# Designing a nanobody against CbpM

The target is the chaperone modulatory protein CbpM from Gammaproteobacteria.

Target sequence: MTEHYFKLSLTDICVAVRLPEAVFVELVQHDIVRPLGAEPAQWVFDTSMLAIAQRAARLHRDLELDWAAVAIVEKLIEQREQLQSENQLLRQQLDRFLDESRNF

Starting nanobody, numbered sequentially along the chain: QVQLQESGGGLVQAGGSLRLSCAASGSIFKILIMGWYRQAPGKEREFVAGIINNDYRNYADSVKGRFTISRDNDTVYLQMNSLKPEDTAVYYCAAAVQRSPYGDRVNEYWGQGTQVTVSS

The two are predicted to dock like this:
């Protein structure tokens, strides 16, 4: 698993995506981003959440989707990416198997 | 495919100054964050300074007022003034990089480090 070295406070990530803290709290409430920590003052974000928040803000602003709809879209994107990663791994394993059987 | 190369480290007397540089190269669409970490012998790596989107700067309390981070394109700088022996460490450049405008992937990269030694 990739380790994330940059640790961002709520203020840091709000600056990065240029969103008010109140709007960013909605991103967390709708499970669009999932920081560590129990309360906003303790939240710790990583850089993957920065990219997700930037996209979520674009979807909300540009497509006029409410946050509930944005959350559905973000979930579907996450699921598609997981399936693509699994497909790539399985194809790589199959290719190695076929190459090995040809060498026998 | 993204490389970070530090330079500017060395030996300096207490009270002196050094300027570290770090250039990023490779397959880069956008660098979202650049920053500096340091690790003294026997200690954990610690945050020194970071810059988000070329304009938001954050510093560890131990270096505020003495160190200044700045960025020009894909190169980050750390101006270190009023250096103290406790600043002695290997300084690592780090960057959070978006390699494509498509998707949400941001990868983090490290340089190999540059030694800074502050003598009494």
């Amino acid at each position: 698993m990739t380790e994330h070295y940059f640790k961002l406070s709520l203020t840091d990530i709000c600056v990065a995506v240029r969103l008010p803290e109140a709007v960013f709290v909605e991103l967390v409430q709708h499970d669009i981003v999932r920081p560590l920590g129990a309360e906003p003052a303790q939240w710790v974000f990583d850089t993957s959440m920065l990219a997700i928040a930037q996209r979520a803000a674009r979807l909300h602003r540009d497509l006029e989707l409410d946050w509930a709809a944005v959350a559905i879209v973000e979930k579907l994107i996450e699921q598609r990416e997981q399936l693509q990663s699994e497909n790539q791994l399985l194809r790589q394993q199959l290719d190695r198997f076929l190459d090995e059987s040809r060498n026998f | 495919q993204v490389q970070l190369q530090e330079s500017g480290g060395g030996l300096v007397q207490a009270g002196g100054s050094l300027r570290l540089s770090c250039a990023a190269s490779g397959s880069i669409f956008k660098i979202l964050i650049m920053g500096w970490y340091r690790q003294a012998p026997g200690k954990e790596r610690e945050f020194v300074a970071g810059i988000i989107n070329n304009d938001y700067r954050n510093y560890a309390d131990s270096v505020k007022g003495r160190f200044t981070i700045s960025r020009d394109n894909d190169t980050v700088y750390l101006q270190m003034n009023s250096l103290k022996p406790e600043d002695t460490a290997v300084y690592y450049c780090a960057a959070a990089v978006q390699r494509s405008p498509y998707g949400d992937r941001v990868n983090e990269y490290w340089g190999q480090g540059t030694q800074v030694t502050v003598s009494s």

All structures and changes in binding described here are computed predictions rather than measurements.

## The CDR loops around the target's F6

The first candidate, A96I/D104R, is predicted to diminish binding relative to the starting design. Both positions lie in CDR3. I96 keeps alanine's contact with the target's F6 but trades target T47 for L50. D104 forms a salt bridge with target R55, whereas arginine brings a like charge and only grazes it. The nanobody also moves, losing CDR2 contacts with target R18 and D12. The charge reversal is a plausible cause, though the extra bulk at 96 may contribute.

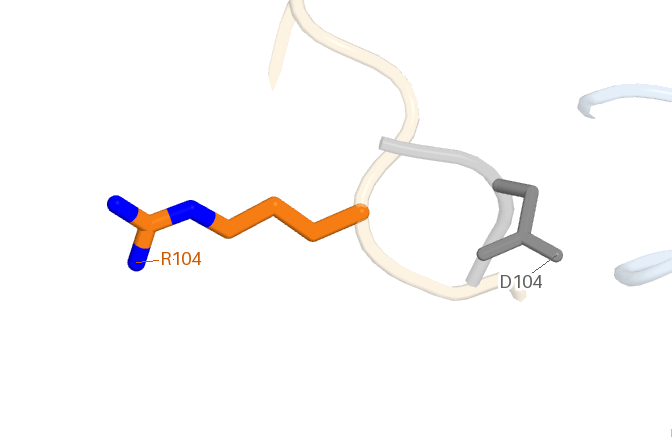
D104R, with the old binder laid onto the new pose, has the old side chain in gray and the new in orange, while target residues, blue in these close-ups, are too distant to be drawn. These views use one predicted model apiece and draw its polar contacts as dashes; the text goes by what most predictions agree on, which may be fewer bonds.

L32P/G35D, in CDR1, is a far poorer predicted binder. In the starting design, L32 rests against the target's L50 and G35 lies at the edge of target F6. The candidate cannot be placed reliably, so its contacts are unknown. Proline may distort the loop, and aspartate may put a charge beside an aromatic ring.

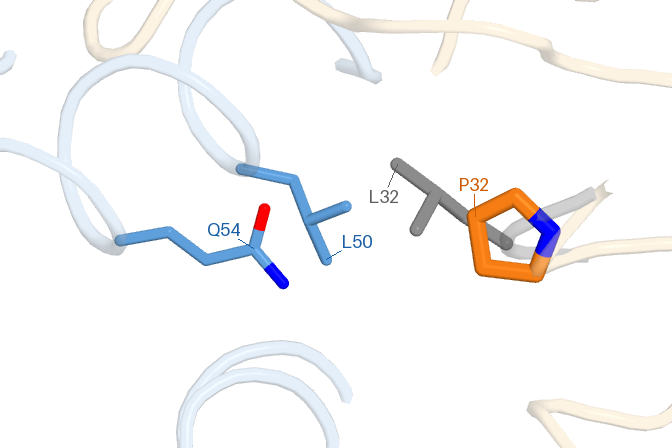
L32P is shown near target L50 and Q54, with the variant laid onto the earlier design's pose.

A94P/A96W is predicted to destabilize the complex severely. Both CDR3 alanines sit against the target's F6, with A96 also reaching target T47. No trustworthy arrangement emerges for the candidate. Tryptophan could crowd this space, while proline removes a backbone hydrogen-bond donor from the strand leading into the loop.

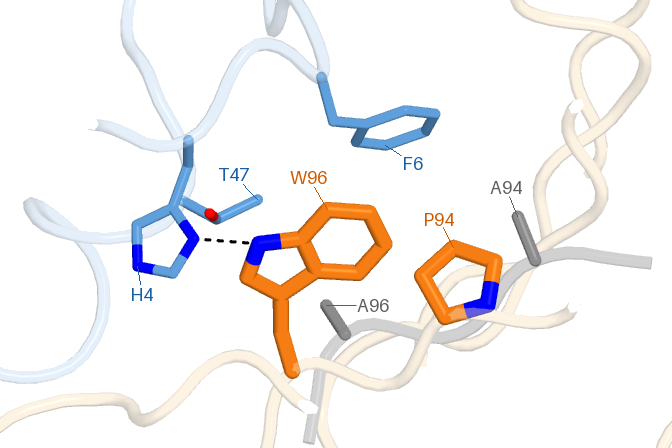
A96W and A94P are shown with target H4, F6 and T47.

Y56H/A95I is predicted to boost binding and becomes the current lead. In CDR2, histidine preserves tyrosine's hydrogen bond to target D12 and its packing against target D12 and V15. In CDR3, I95 only brushes target F6, as alanine does. Nearby, the binder's E108 gains packing with target T47 and its D104 no longer sits near the like-charged target E81, but its D55 loses a salt bridge to target R18. These mixed changes do not clearly explain the gain.

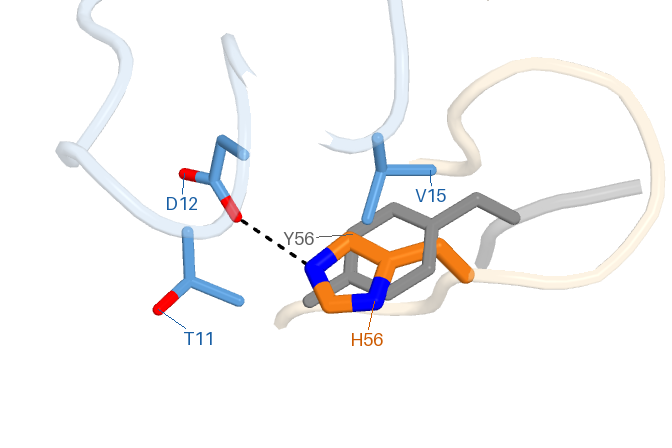
Y56H is shown with target T11, D12 and V15.

The next candidate, I33S/I95R/G103N, is predicted to diminish binding sharply, so the current lead stays. I33 in CDR1 covers the target's F6 and L8, a nonpolar surface that a small, polar serine would probably serve poorly. I95 is marginal to target F6, and G103 in CDR3 skims target A51, Q54 and R58. With no dependable placement for the candidate, any of the substitutions could be responsible.

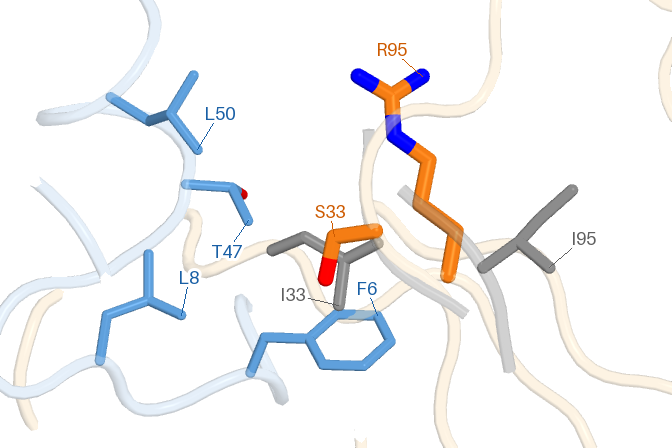
I33S and I95R are shown with target F6, L8, T47 and L50, with the variant laid onto the earlier design's pose.

## CDR3 along the target's T47 to R58 helix

A96M/G103I is a much poorer predicted binder than the current lead. It enlarges the alanine against target F6 and the glycine beside the helix, and its position on the target is unresolved. Both new residues are hydrophobic, which suggests that added nonpolar surface is not enough where space or backbone flexibility may be limiting.

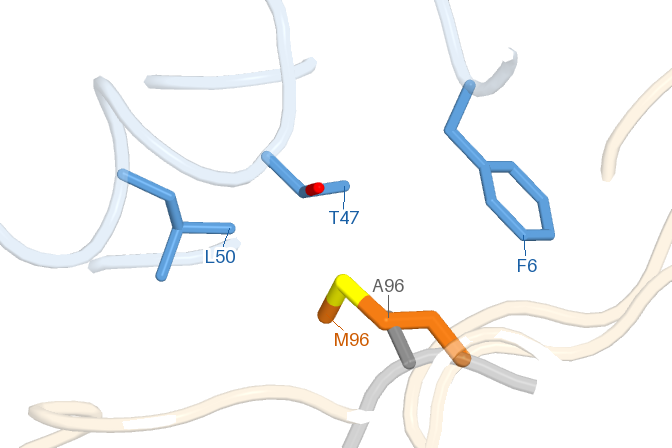
A96M is shown with target F6, T47 and L50.

With V106I/E108L, the complex is predicted to be greatly destabilized. In the current lead, V106 touches target T47 and A51. The binder's E108 lies against target H4, Y5, F6 and T47, and hydrogen-bonds to the Y5 backbone and to T47. The candidate yields no reliable structure, but a leucine side chain cannot form hydrogen bonds, making E108L the likelier cause.

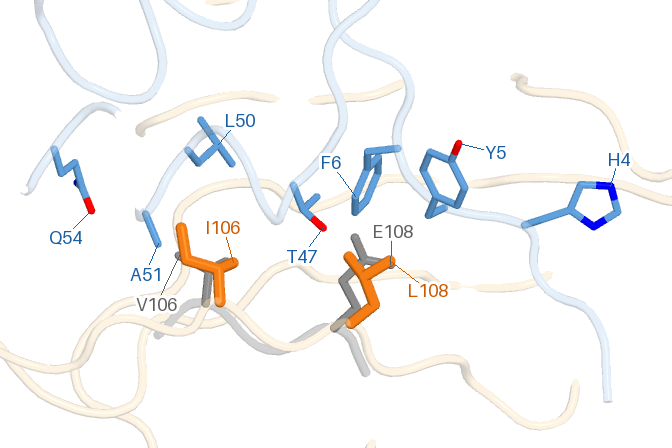
E108L and V106I are shown with target H4, Y5, F6, T47, L50, A51 and Q54.

N53G/V106I is a better predicted binder, and both substitutions pass into the current lead. Glycine in CDR2 gives up asparagine's hydrogen bond to the backbone of target V15. I106 retains valine's contacts with target T47 and A51 and extends to L50, so its extra carbon may cover the nonpolar helix face more fully. The result also strengthens the case against E108L in the previous candidate.

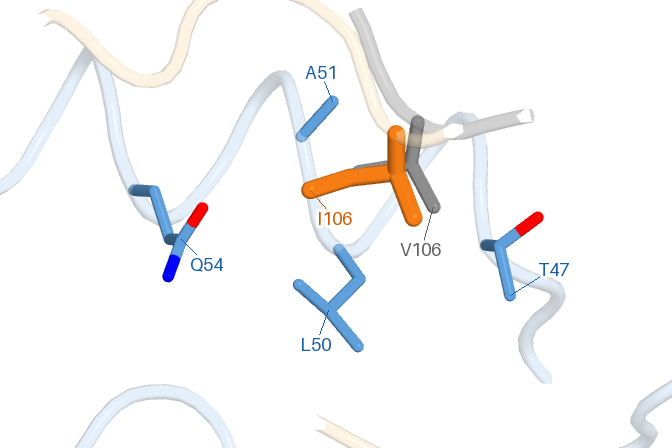
V106I is shown with target T47, L50, A51 and Q54.

## CDR1 and CDR2 near the target's D12 to R18

K30R/G53N leaves predicted binding essentially unchanged and is not adopted. Arginine at CDR1 position 30, like lysine, places a positive charge near target R18. N53 restores the hydrogen bond to the target's V15 backbone without evident benefit. This suggests that the preceding gain comes mainly from I106, although K30R complicates the comparison.

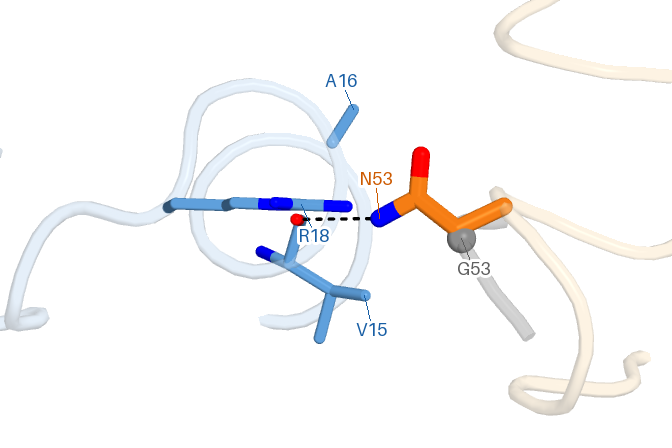
G53N is shown with target V15, A16 and R18.

L32Y/I52V/R105D is predicted to stabilize the complex and becomes the current lead. L32 by now only grazes target L50 and Q54, whereas the larger tyrosine spans target A16 and L50. V52 in CDR2 keeps contact with target V15 and A16 but lets go of D12. In CDR3, R105 brushes target A51, and D105 has no persistent partner. The neighboring binder residue D104, however, gains salt bridges to target R55 and R58, while Y102 loses its backbone hydrogen bond to that R58. Better packing and a more negative loop facing the arginines could both help.

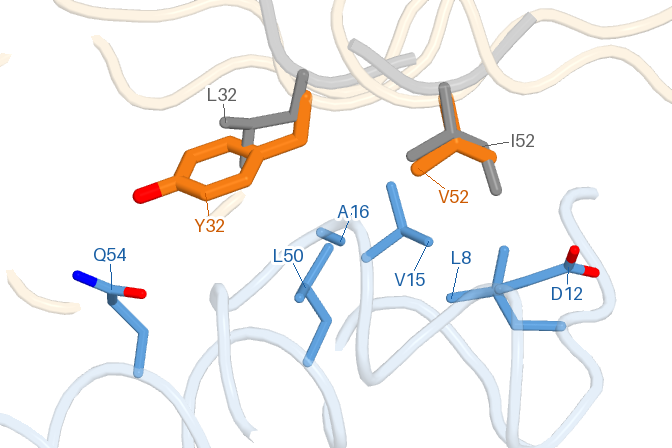
I52V and L32Y are shown with target L8, D12, V15, A16, L50 and Q54.

N58L/G103T/I106T is predicted to diminish binding by a wide margin. N58 in CDR2 hydrogen-bonds to target D12, which leucine can only lean against. T103 loses glycine's faint contact with target R58, and T106 touches target T47 in place of L50 and A51. The binder's Y32 gains a hydrogen bond to target Q54, but its E108 loses packing with target F6. Putting a nonpolar group beside an acid and a polar one beside a hydrophobic patch may be costly on both counts.

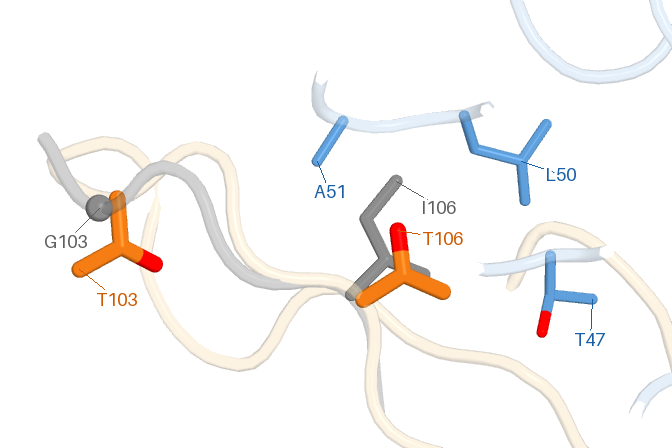
I106T and G103T are shown with target T47, L50 and A51.

Reverting to starting residues with G53N/I95A gives a poorer predicted binder. N53 again hydrogen-bonds to the target's V15 backbone, the binder's V52 picks up target D12, and position 95 stays peripheral to target F6. These contacts do not account for the decline. Since G53N appears harmless alongside K30R, I95A is the likelier cause, perhaps because isoleucine supports the base of CDR3.

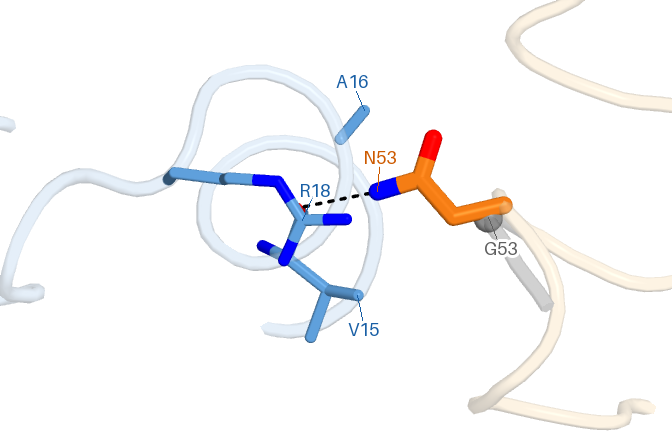
G53N is shown with target V15, A16 and R18.

K30R/G53N, now made on the lead carrying Y32, again has no appreciable effect on predicted binding and is set aside. R30 adds a hydrogen bond to the backbone of target A16, and N53 bonds to that of V15. Yet R30 remains near the like-charged target R18. Such bonds may gain little when they merely replace bonds to water.

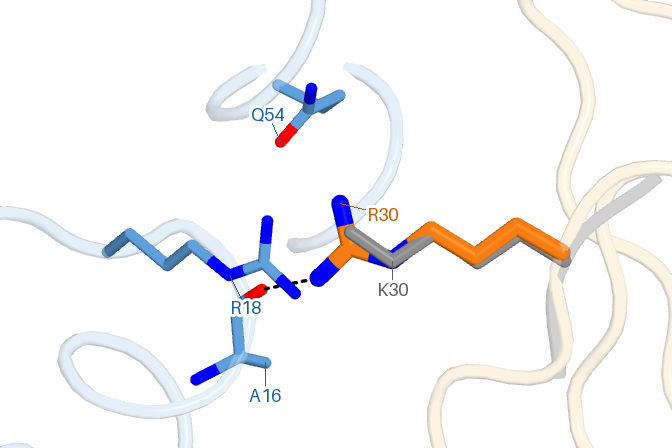
K30R is shown with target A16, R18 and Q54.

## Around the target's R55 and F6

K30R/G103N is predicted to destabilize the complex. R30 now just reaches target Q54, and N103 loses glycine's light contact with target R58. The nanobody settles somewhat differently, its D104 losing the salt bridge to target R55 and its E108 the hydrogen bond to the target's F6 backbone. K30R is tolerated in the previous candidate, so suspicion falls on G103N. Glycine may allow a loop shape that positions D104.

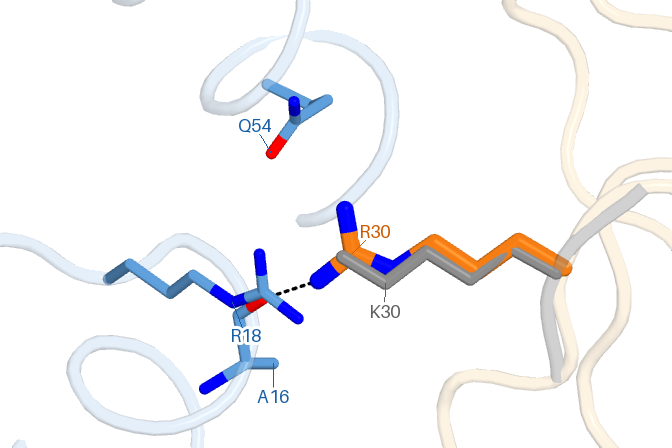
K30R is shown with target A16, R18 and Q54.

For I33W/D104G, binding is predicted to diminish drastically. Glycine removes the carboxylate that pairs with target R55 and R58. The nanobody adopts another binding mode altogether, with W33 against target L63 and L65 instead of isoleucine's partners F6 and L8. Overfilling the hydrophobic site, losing the salt bridges, or both could explain the move.

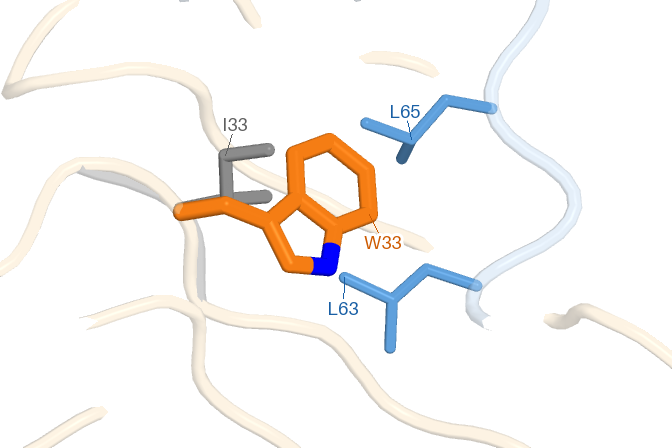
I33W is shown with target L63 and L65, with the old binder laid onto the new pose.

Y32V/G35W is a far poorer predicted binder. Valine keeps tyrosine's contact with target A16 but falls short of L50. W35 presses against target F6 and L8, where glycine hardly meets F6. Meanwhile, the binder's E108 loses its hydrogen bonds to the target's Y5 and F6 backbone, and D104 loses its salt bridge to target R55. The large ring may gain local contact while wedging the rest of the interface apart.

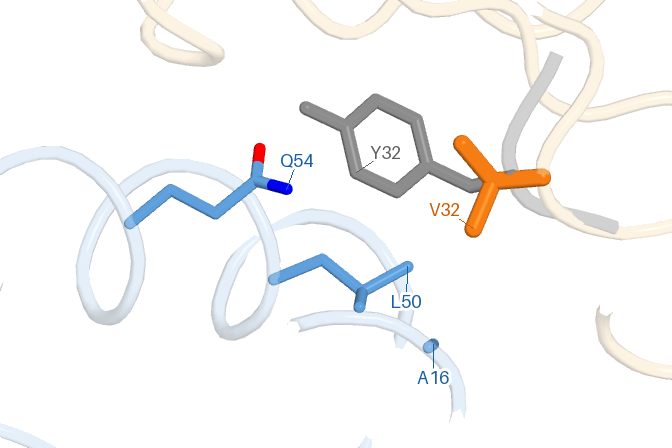
Y32V is shown with target A16, L50 and Q54.

## What CbpM wants from a binder

The best design overall carries L32Y/I52V/N53G/Y56H/A95I/R105D/V106I. It is a far better predicted binder than the starting nanobody, with moderate confidence in the modelled interface.

Final sequence: QVQLQESGGGLVQAGGSLRLSCAASGSIFKIYIMGWYRQAPGKEREFVAGIVGNDHRNYADSVKGRFTISRDNDTVYLQMNSLKPEDTAVYYCAIAVQRSPYGDDINEYWGQGTQVTVSS

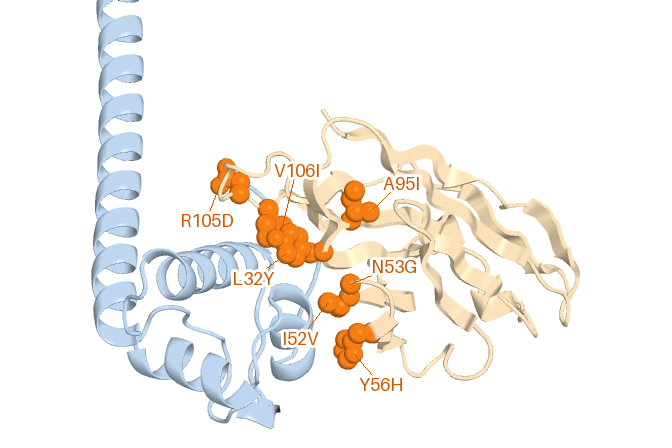
The final complex has the target in pale blue, the binder in pale orange and side chains that differ from the start as orange spheres.

The predictions favor a close, nonpolar fit around the target's F6, supplied by the binder's I33, small A94 and A96, and framework Y37. The binder's Y37 and E108 hydrogen-bond to the target backbone there, while framework W110 rests against target Y5. Isoleucine appears preferable to alanine at binder position 95, despite little direct contact.

Along the target's helices, the favored arrangement has an aromatic residue at binder position 32 spanning target A16 and L50, a branched hydrophobe at 106 covering target L50 and A51, and another at 52 against target V15 and A16. Polar residues such as the binder's H56 and N58 suit target D12. An acid at binder position 104, beside a glycine at 103, suits target R55 and R58.

The predictions disfavor candidates that enlarge binder positions 35, 96 or 103, introduce proline at 32 or 94, replace I33 with serine or tryptophan, or remove the acids at 104 or 108. Extra hydrogen bonds from positions 30 and 53 bring no evident benefit. Because every candidate combines substitutions, these preferences for individual positions remain inferences.